Biochemist: The target is the symmetrical bis(5'-nucleosyl)-tetraphosphatase from Alcaligenaceae.

Target sequence: MATGSIWMIGDVQGCCTPLQQLLAHPDIAGEPGARFWFAGDLVNRGPESLATLRRIIALGDRAVAILGNHDLHLLAAAAGVRKPSKSDTLNDILNAPDADDLIDWLRHRPLAHYAHEHLMVHAGVLPKWNVAKTLALAGEVEAALRGPNWRKALQKMYGNEPVTWKDGHKGGKRLRVIINALTRMRLCTPAGHMEFATKVTPGAWPAGLVPWFDVPNRATRDVTIVFGHWSTLGLLIRPHLICLDTGCVWGGALTAMRLQDRKLVHIKCSQFQDPLSE

Starting minibinder: MKIRDLSFEDLTEEEKEKIKKALKKGFSPKEILKLFKKLLKKFKLENVEVVFVPAFKNTVIQFDSKDDILNVQIDKKTGKITNVQLIEKETED

The two are predicted to dock like this:
Amino acid sequence: MATGSIWMIGDVQGCCTPLQQLLAHPDIAGEPGARFWFAGDLVNRGPESLATLRRIIALGDRAVAILGNHDLHLLAAAAGVRKPSKSDTLNDILNAPDADDLIDWLRHRPLAHYAHEHLMVHAGVLPKWNVAKTLALAGEVEAALRGPNWRKALQKMYGNEPVTWKDGHKGGKRLRVIINALTRMRLCTPAGHMEFATKVTPGAWPAGLVPWFDVPNRATRDVTIVFGHWSTLGLLIRPHLICLDTGCVWGGALTAMRLQDRKLVHIKCSQFQDPLSE
Amino acid sequence: MKIRDLSFEDLTEEEKEKIKKALKKGFSPKEILKLFKKLLKKFKLENVEVVFVPAFKNTVIQFDSKDDILNVQIDKKTGKITNVQLIEKETED
């Protein structure tokens, strides 16, 4: 693989059949040295979470997979911190004979990845965080998840508060702010106060809130950020902003973009869950 | 890679209705090439491969040629073009 194509892939959410079709697409399969960046939310909601996780693990060193909020929810379920809900499709993983190995692999995944002037996060980056700070803060969460006390770290990660970042935050509150920004954020105030209202429809949000990527003078404005998480936003392509969550599990598509030239490949998905049933 | 956000003339109401119907019934590359013929000529794209990426609120139609990619973002409800982006592929220098 001399130049090495990199295909950035949106939220799979347990939709293994579309993932297999995507990886078999002639434009991707025709490049035997292709590498992959998964924007997180590998599992949950879709009918094939276990198969999805195994398929991504099987890509080995060819793949970077970052953690999304559903992936963290799987870790919390495995840790006994949260009980899966009716809409969760995680039991095939939790009951698998190799569940411990799958959870171990997953908790060692990063929350941010930077290469080739592209920063991949699952959801967003707070306005004052530059690339170096984003990677360092992601690294604090990664260290907690990779360490021996990862189950206790997950106990403190749930909640919406604090909604603002301060360098002086410590302990569980610090990790929670980092996780909420990187895996859950869609809207914030221009000052970077995160907002977690239950329904976010483009063009219909409350006055005083903006998409995190529309905050003026944000520190990463000149870096290309690639993300998912926001299926109602869908595919967004700007010079320095790429959203790849095209809502596969909700009946949209699974989308890959080649990093080098923005070539798109997509697989049409069946509706595996109703977004309104949440 | 060199990326340009472009100004453009929007589709006619008749063309918007054709786009909305195509989004509901499925896409024909030939129909889409006809609808976007003026835009493709304006930016001198020839021999393009057409890719459609649907989502909840919008769709992106990508026209992939030898030297360029043209992305057209369309609001699914109105059929309105909301963004046009030209991506000039890198040469071997």

Structural biologist: All structures and binding effects here are computed rather than measured, so they may be mistaken.

Biochemist: The first step makes V53A, Q62L and D64E in the binder. V53 rests against target L235, L264 and H266, Q62 hydrogen-bonds to the backbone of R262 and L264, and D64 forms a salt bridge with K263. What happens?

Structural biologist: Predicted affinity falls, and the variant cannot be placed reliably. Alanine offers less hydrophobic surface and leucine cannot make glutamine's hydrogen bonds, so either may contribute.

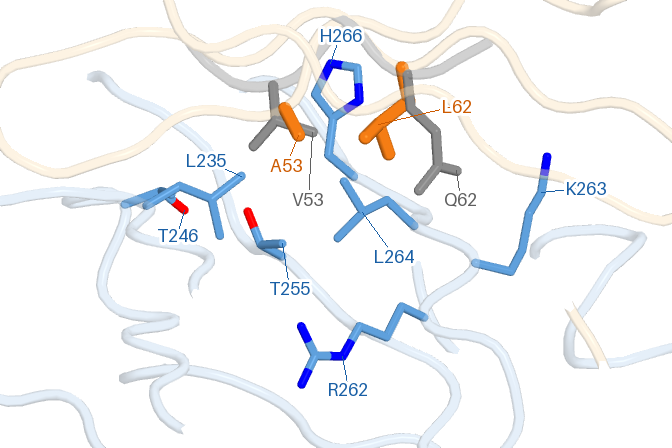
V53A and Q62L overlaid on the earlier pose near target L235, R262 and L264, with old side chains gray, new ones orange and target residues blue. Dashes in these pictures mark polar contacts in a single prediction; the discussion ignores those that don't recur across predictions.

Biochemist: What about P54V, F56Y and D64E? Binder P54 grazes target A253, F56 contacts S231, T232 and W250, and D64 pairs with K263.

Structural biologist: Again predicted affinity falls, with no dependable pose. Both steps share D64E, but neither isolates it.

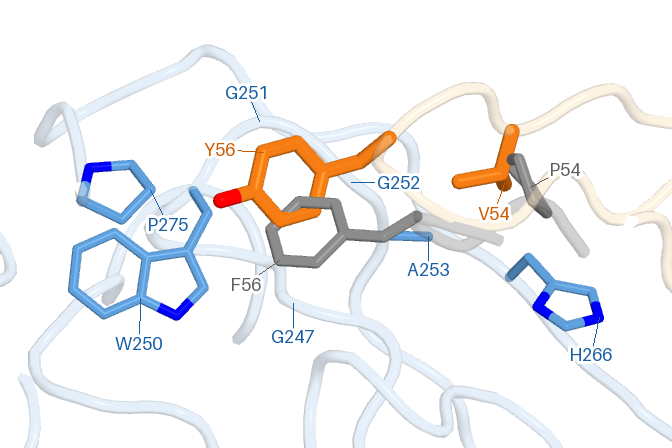
F56Y and P54V near target W250, A253 and H266.

Biochemist: Next come D5G, I69V and K89G. Binder D5 meets target P239, I69 lies against D261 and K263, and K89 skims D261.

Structural biologist: The starting design stays ahead as predicted affinity falls. The pose is uncertain, though shorter side chains and flexible glycines might loosen the strands.

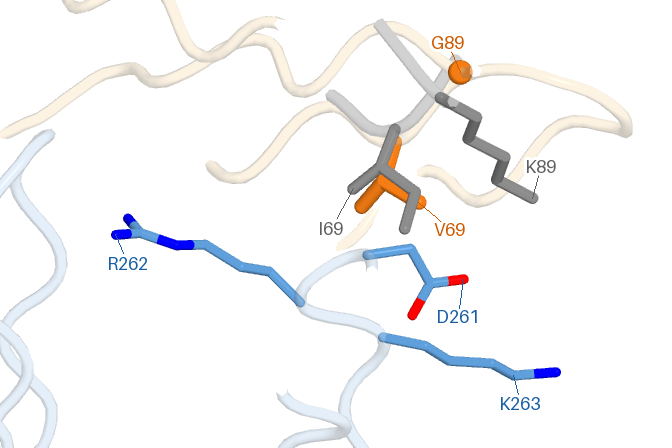
I69V and K89G beside target D261, R262 and K263.

Biochemist: And I3V, P54E and N83E? Binder I3 touches target R262, P54 has only glancing contacts, and N83 hydrogen-bonds to the I237 backbone.

Structural biologist: Predicted affinity rises sharply, making this the current lead. V3 reaches target P239 as well as R262, E54 only brushes A253, and E83 forms a salt bridge with R238. Binder A55 and F56 gain contacts, while N58 and Q85 lose their original hydrogen bonds. The new charge pair plausibly helps, but credit is shared.

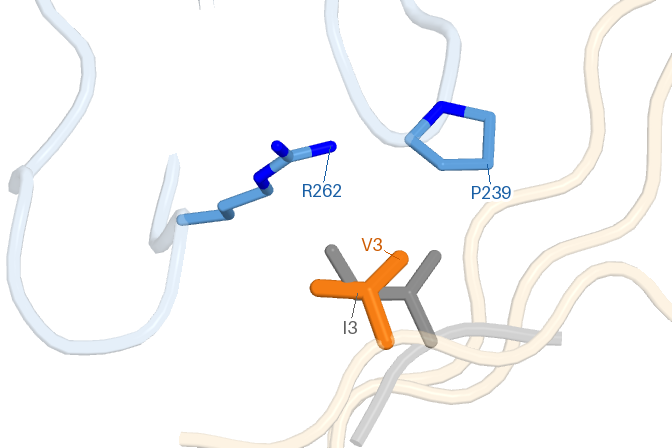
I3V beside target P239 and R262.

Biochemist: From there, D5N, D10P and F56I? Binder D5 touches target P239, D10 has no lasting contact, and F56 now sits against S231, G247, W250 and G252.

Structural biologist: Predicted affinity falls steeply. N5 keeps P239, but I56 only grazes S231, and binder residues 55, 57 and 58 lose contacts. The smaller side chain could be responsible, or P10 could distort the binder without touching the target.

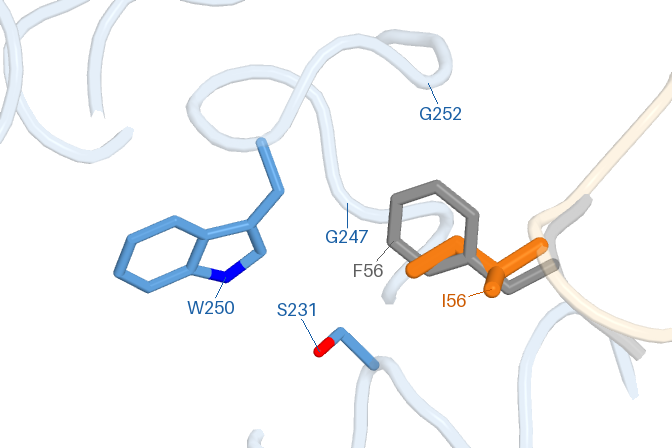
F56I near target S231, G247, W250 and G252.

Biochemist: Suppose F56I comes with F52L and Q85T. Binder F52 makes a backbone hydrogen bond to target H266, and Q85 contacts R238 and bonds to the I237 backbone.

Structural biologist: This time predicted affinity rises, and these mutations enter the current lead. I56 nestles against target G247 and W250, L52 keeps the backbone bond, and T85 makes only light contact. Binder N71 and Q73 gain I237 and L236 respectively. Isoleucine can therefore fit at 56, apparently depending on the accompanying mutations.

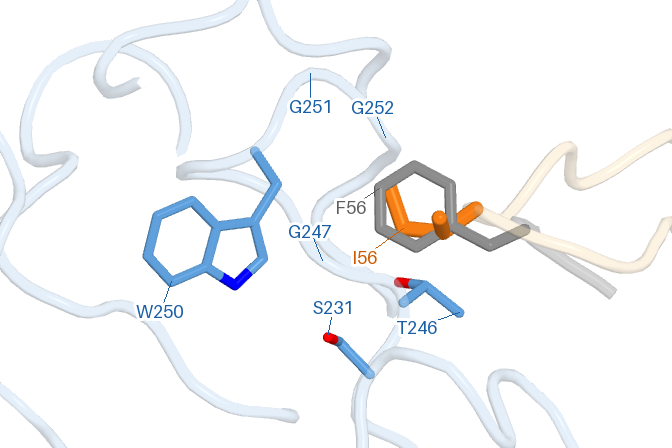
F56I near target T246, G247 and W250.

Biochemist: How do D5N, K57N and Q73H fare? Binder D5 touches target P239, K57 touches T232, and Q73 lies along L236 and I237, bonding to the latter's backbone.

Structural biologist: Predicted affinity holds about level, so none is kept. N5 and H73 preserve the old contacts, and N57 hydrogen-bonds to the target's T232 backbone without an evident net gain.

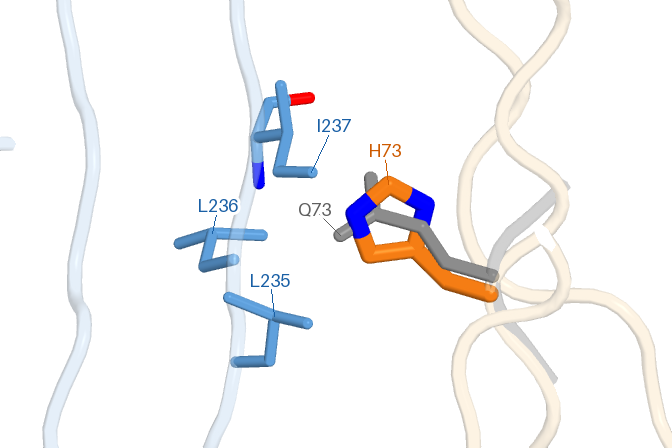
Q73H beside target L235, L236 and I237.

Biochemist: Now E54L, A55V and I69S. Binder E54 skims target G252 and A253, A55 meets T246, and I69 leans on D261 and K263.

Structural biologist: There is a large fall in predicted affinity. L54 remains peripheral and V55 keeps T246, but S69 disengages and binder N71 loses target I237. Serine probably lacks the bulk to cover the nonpolar stretch of K263, though the other mutations may matter too.

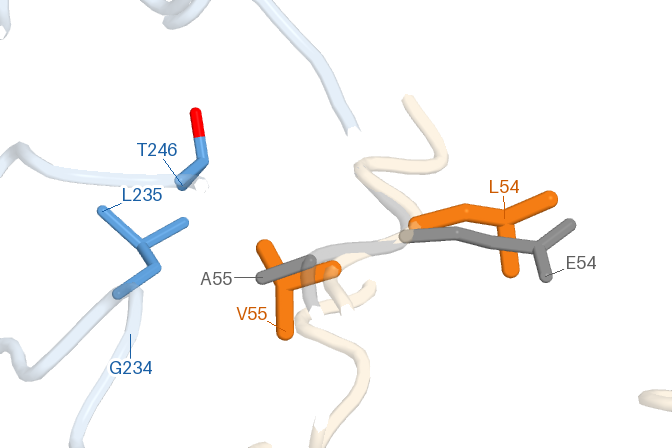
A55V and E54L near target G234, L235 and T246.

Biochemist: What of M1K, Q62W and Q73M? Binder M1 contacts target D261 and R262, while Q62 and Q73 both hydrogen-bond to the target's backbone.

Structural biologist: Predicted affinity falls a long way, and no pose is trustworthy. Tryptophan may crowd the interface, and like leucine it cannot reproduce the bonding of Q62's amide.

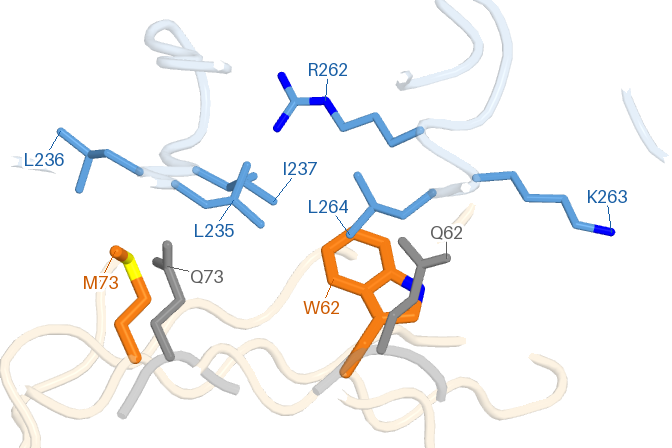
Q62W and Q73M near target I237, R262 and L264.

Biochemist: Then I56T, N58L and K89Y? Binder I56 contacts target G247 and W250, N58 bonds to the L235 backbone, and K89 brushes D261.

Structural biologist: Predicted affinity falls heavily, again without a reliable placement. I suspect a mismatch, with polar threonine facing W250 and leucine unable to bond to the backbone.

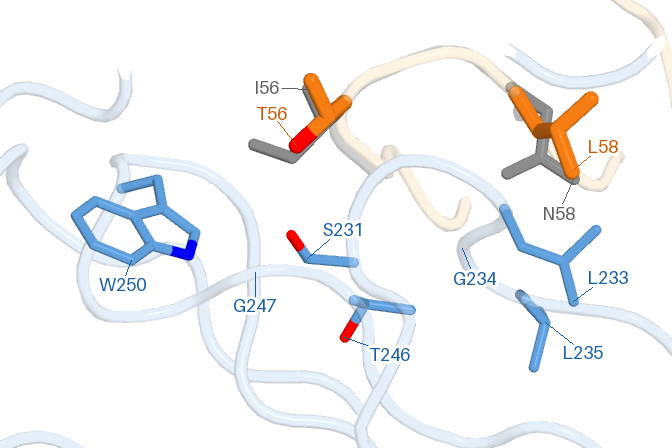
I56T and N58L near target L235, G247 and W250.

Biochemist: Take D5Q, E54Q and Q73I. Binder D5 touches target P239, E54 grazes G252 and A253, and Q73 engages L236 and I237.

Structural biologist: Predicted affinity is essentially unchanged, and the current lead stays. Q5 and Q54 keep the same contacts, suggesting neither position needs a charge. I73 retains target L236 but gives up I237, so that hydrogen bond seems dispensable.

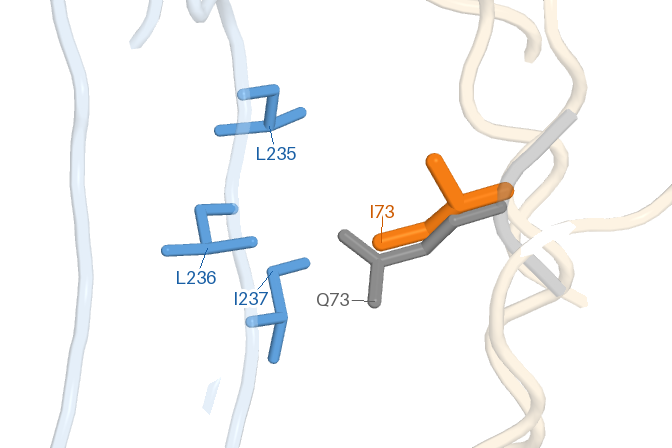
Q73I beside target L236 and I237.

Biochemist: And M1G, R4H and A55G? Binder M1 lies on target D261 and R262, R4 skims P239, and A55 contacts T246.

Structural biologist: The result is a steep fall in predicted affinity. G1 gains a backbone hydrogen bond with target Q260, but H4 and G55 disengage. Binder V3 loses P239, and I56 shifts from G247 and W250 to T232. Glycine may leave that loop too flexible to stay seated.

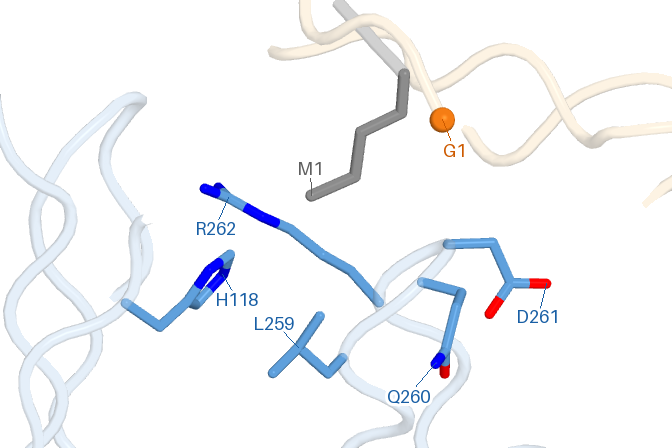
M1G near target Q260, D261 and R262.

Biochemist: What if K57N and Q73H come with L35F? Binder L35 is in a helix with no persistent target contact, K57 touches target T232, and Q73 engages L236 and I237.

Structural biologist: Predicted affinity rises, and this becomes the current lead. N57 and H73 make the same contacts as when they accompanied D5N to no net effect. That points toward F35, or toward keeping D5. F35 stays off the target, so contacts don't explain the gain.

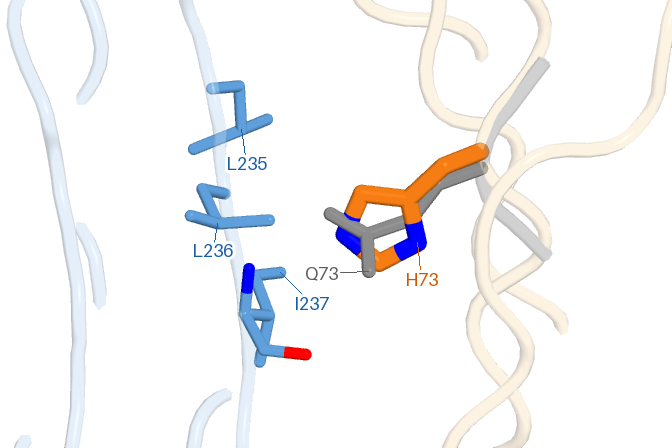
Q73H near target L235, L236 and I237.

Biochemist: Next, V53T, I56D and E83L. Binder V53 contacts target L235 and H266, I56 contacts G247 and W250, and E83 pairs with R238.

Structural biologist: Predicted affinity falls markedly. T53 adds a hydrogen bond to target H266, but D56 only skims S231 and L83 loses the salt bridge. Putting a charge by a hydrophobic patch while removing one from beside arginine probably outweighs the new bond.

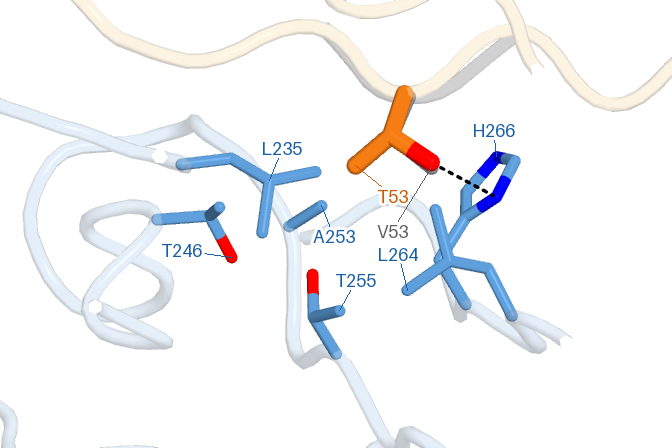
V53T near target L235, L264 and H266.

Biochemist: How about D5N, F27I and D67E? Binder D5 touches target P239, and the other two have no regular contact.

Structural biologist: Predicted affinity hardly moves, so they are set aside. N5 keeps P239, while I27 and E67 stay clear of the target. D5N again looks tolerated, making D10P the likelier suspect in their earlier shared step.

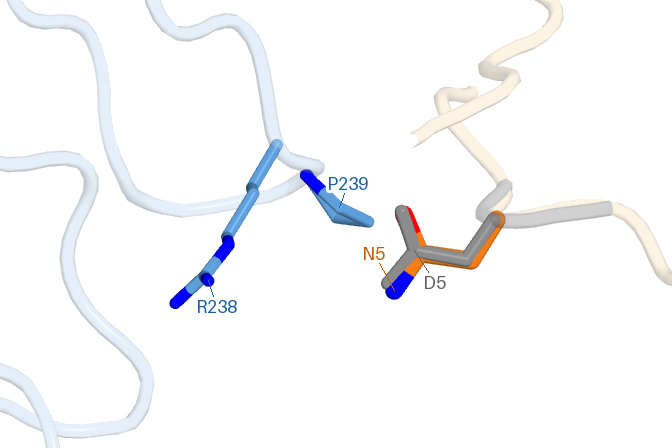
D5N beside target R238 and P239.

Biochemist: And V3I, I56Y and T85Q? Binder V3 contacts target P239 and R262, I56 contacts G247 and W250, and T85 now bonds to the I237 backbone.

Structural biologist: Predicted affinity falls substantially. I3 and Q85 retain those contacts, and Y56 reaches target S231, W250 and P275, with a backbone hydrogen bond to T246. However, binder I69 loses K263 and N71 loses I237. Tyrosine may shift the binder at the expense of contacts elsewhere, though it is never tested alone.

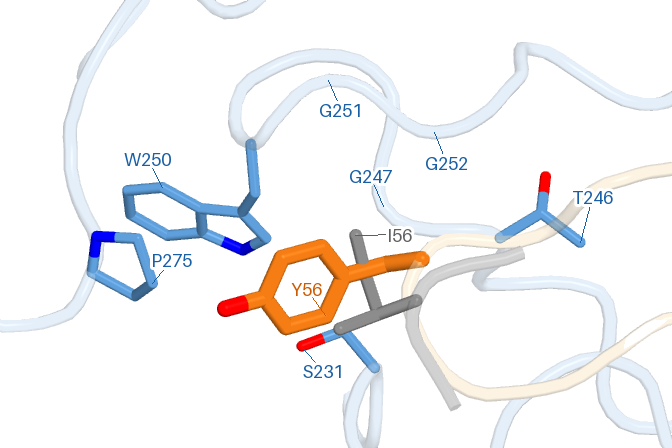
I56Y near target S231, T246, W250 and P275.

Biochemist: Which design comes out best overall?

Structural biologist: The one carrying I3V, L35F, F52L, P54E, F56I, K57N, Q73H, N83E and Q85T. Its modelled interface is confident, and its predicted affinity is far above the start.

Final sequence: MKVRDLSFEDLTEEEKEKIKKALKKGFSPKEILKFFKKLLKKFKLENVEVVLVEAINNTVIQFDSKDDILNVHIDKKTGKITEVTLIEKETED

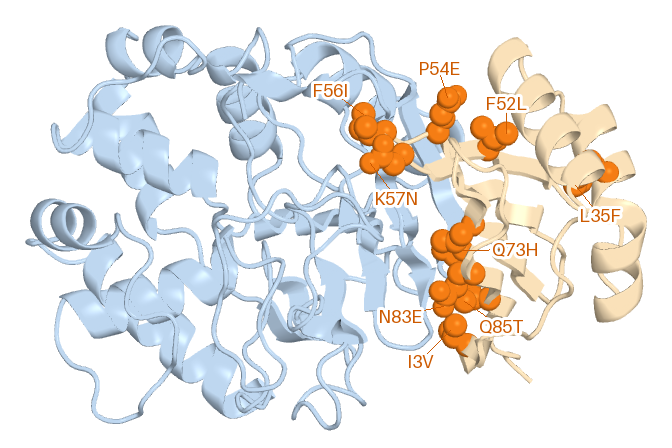
The final complex, with the target pale blue, the binder pale orange and mutated side chains as orange spheres.

Biochemist: So what does this target want from a binder?

Structural biologist: The predictions favor a sheet that hydrogen-bonds to exposed target backbone, with binder Q62 reaching R262 and L264, N58 reaching L235, and N57 reaching T232. The backbone of binder 52 bonds to H266 with either phenylalanine or leucine there.

They also favor modest hydrophobic side chains: binder V53 and V60 against target L235, A55 against T246, I56 against W250, I69 along K263, and M1 and V3 by R262. Acidic residues suit the target's basic ones, with binder E83 at R238 and E49 and D64 at K263. Binder positions 5, 54 and 73 appear more permissive.

Since mutations always come in groups, the cautions are inferences. The predictions disfavor replacing the amides at binder 58 and 62 with hydrophobic groups, putting threonine, aspartate or tyrosine at 56, shrinking 55 or 69, and removing the charge at 83.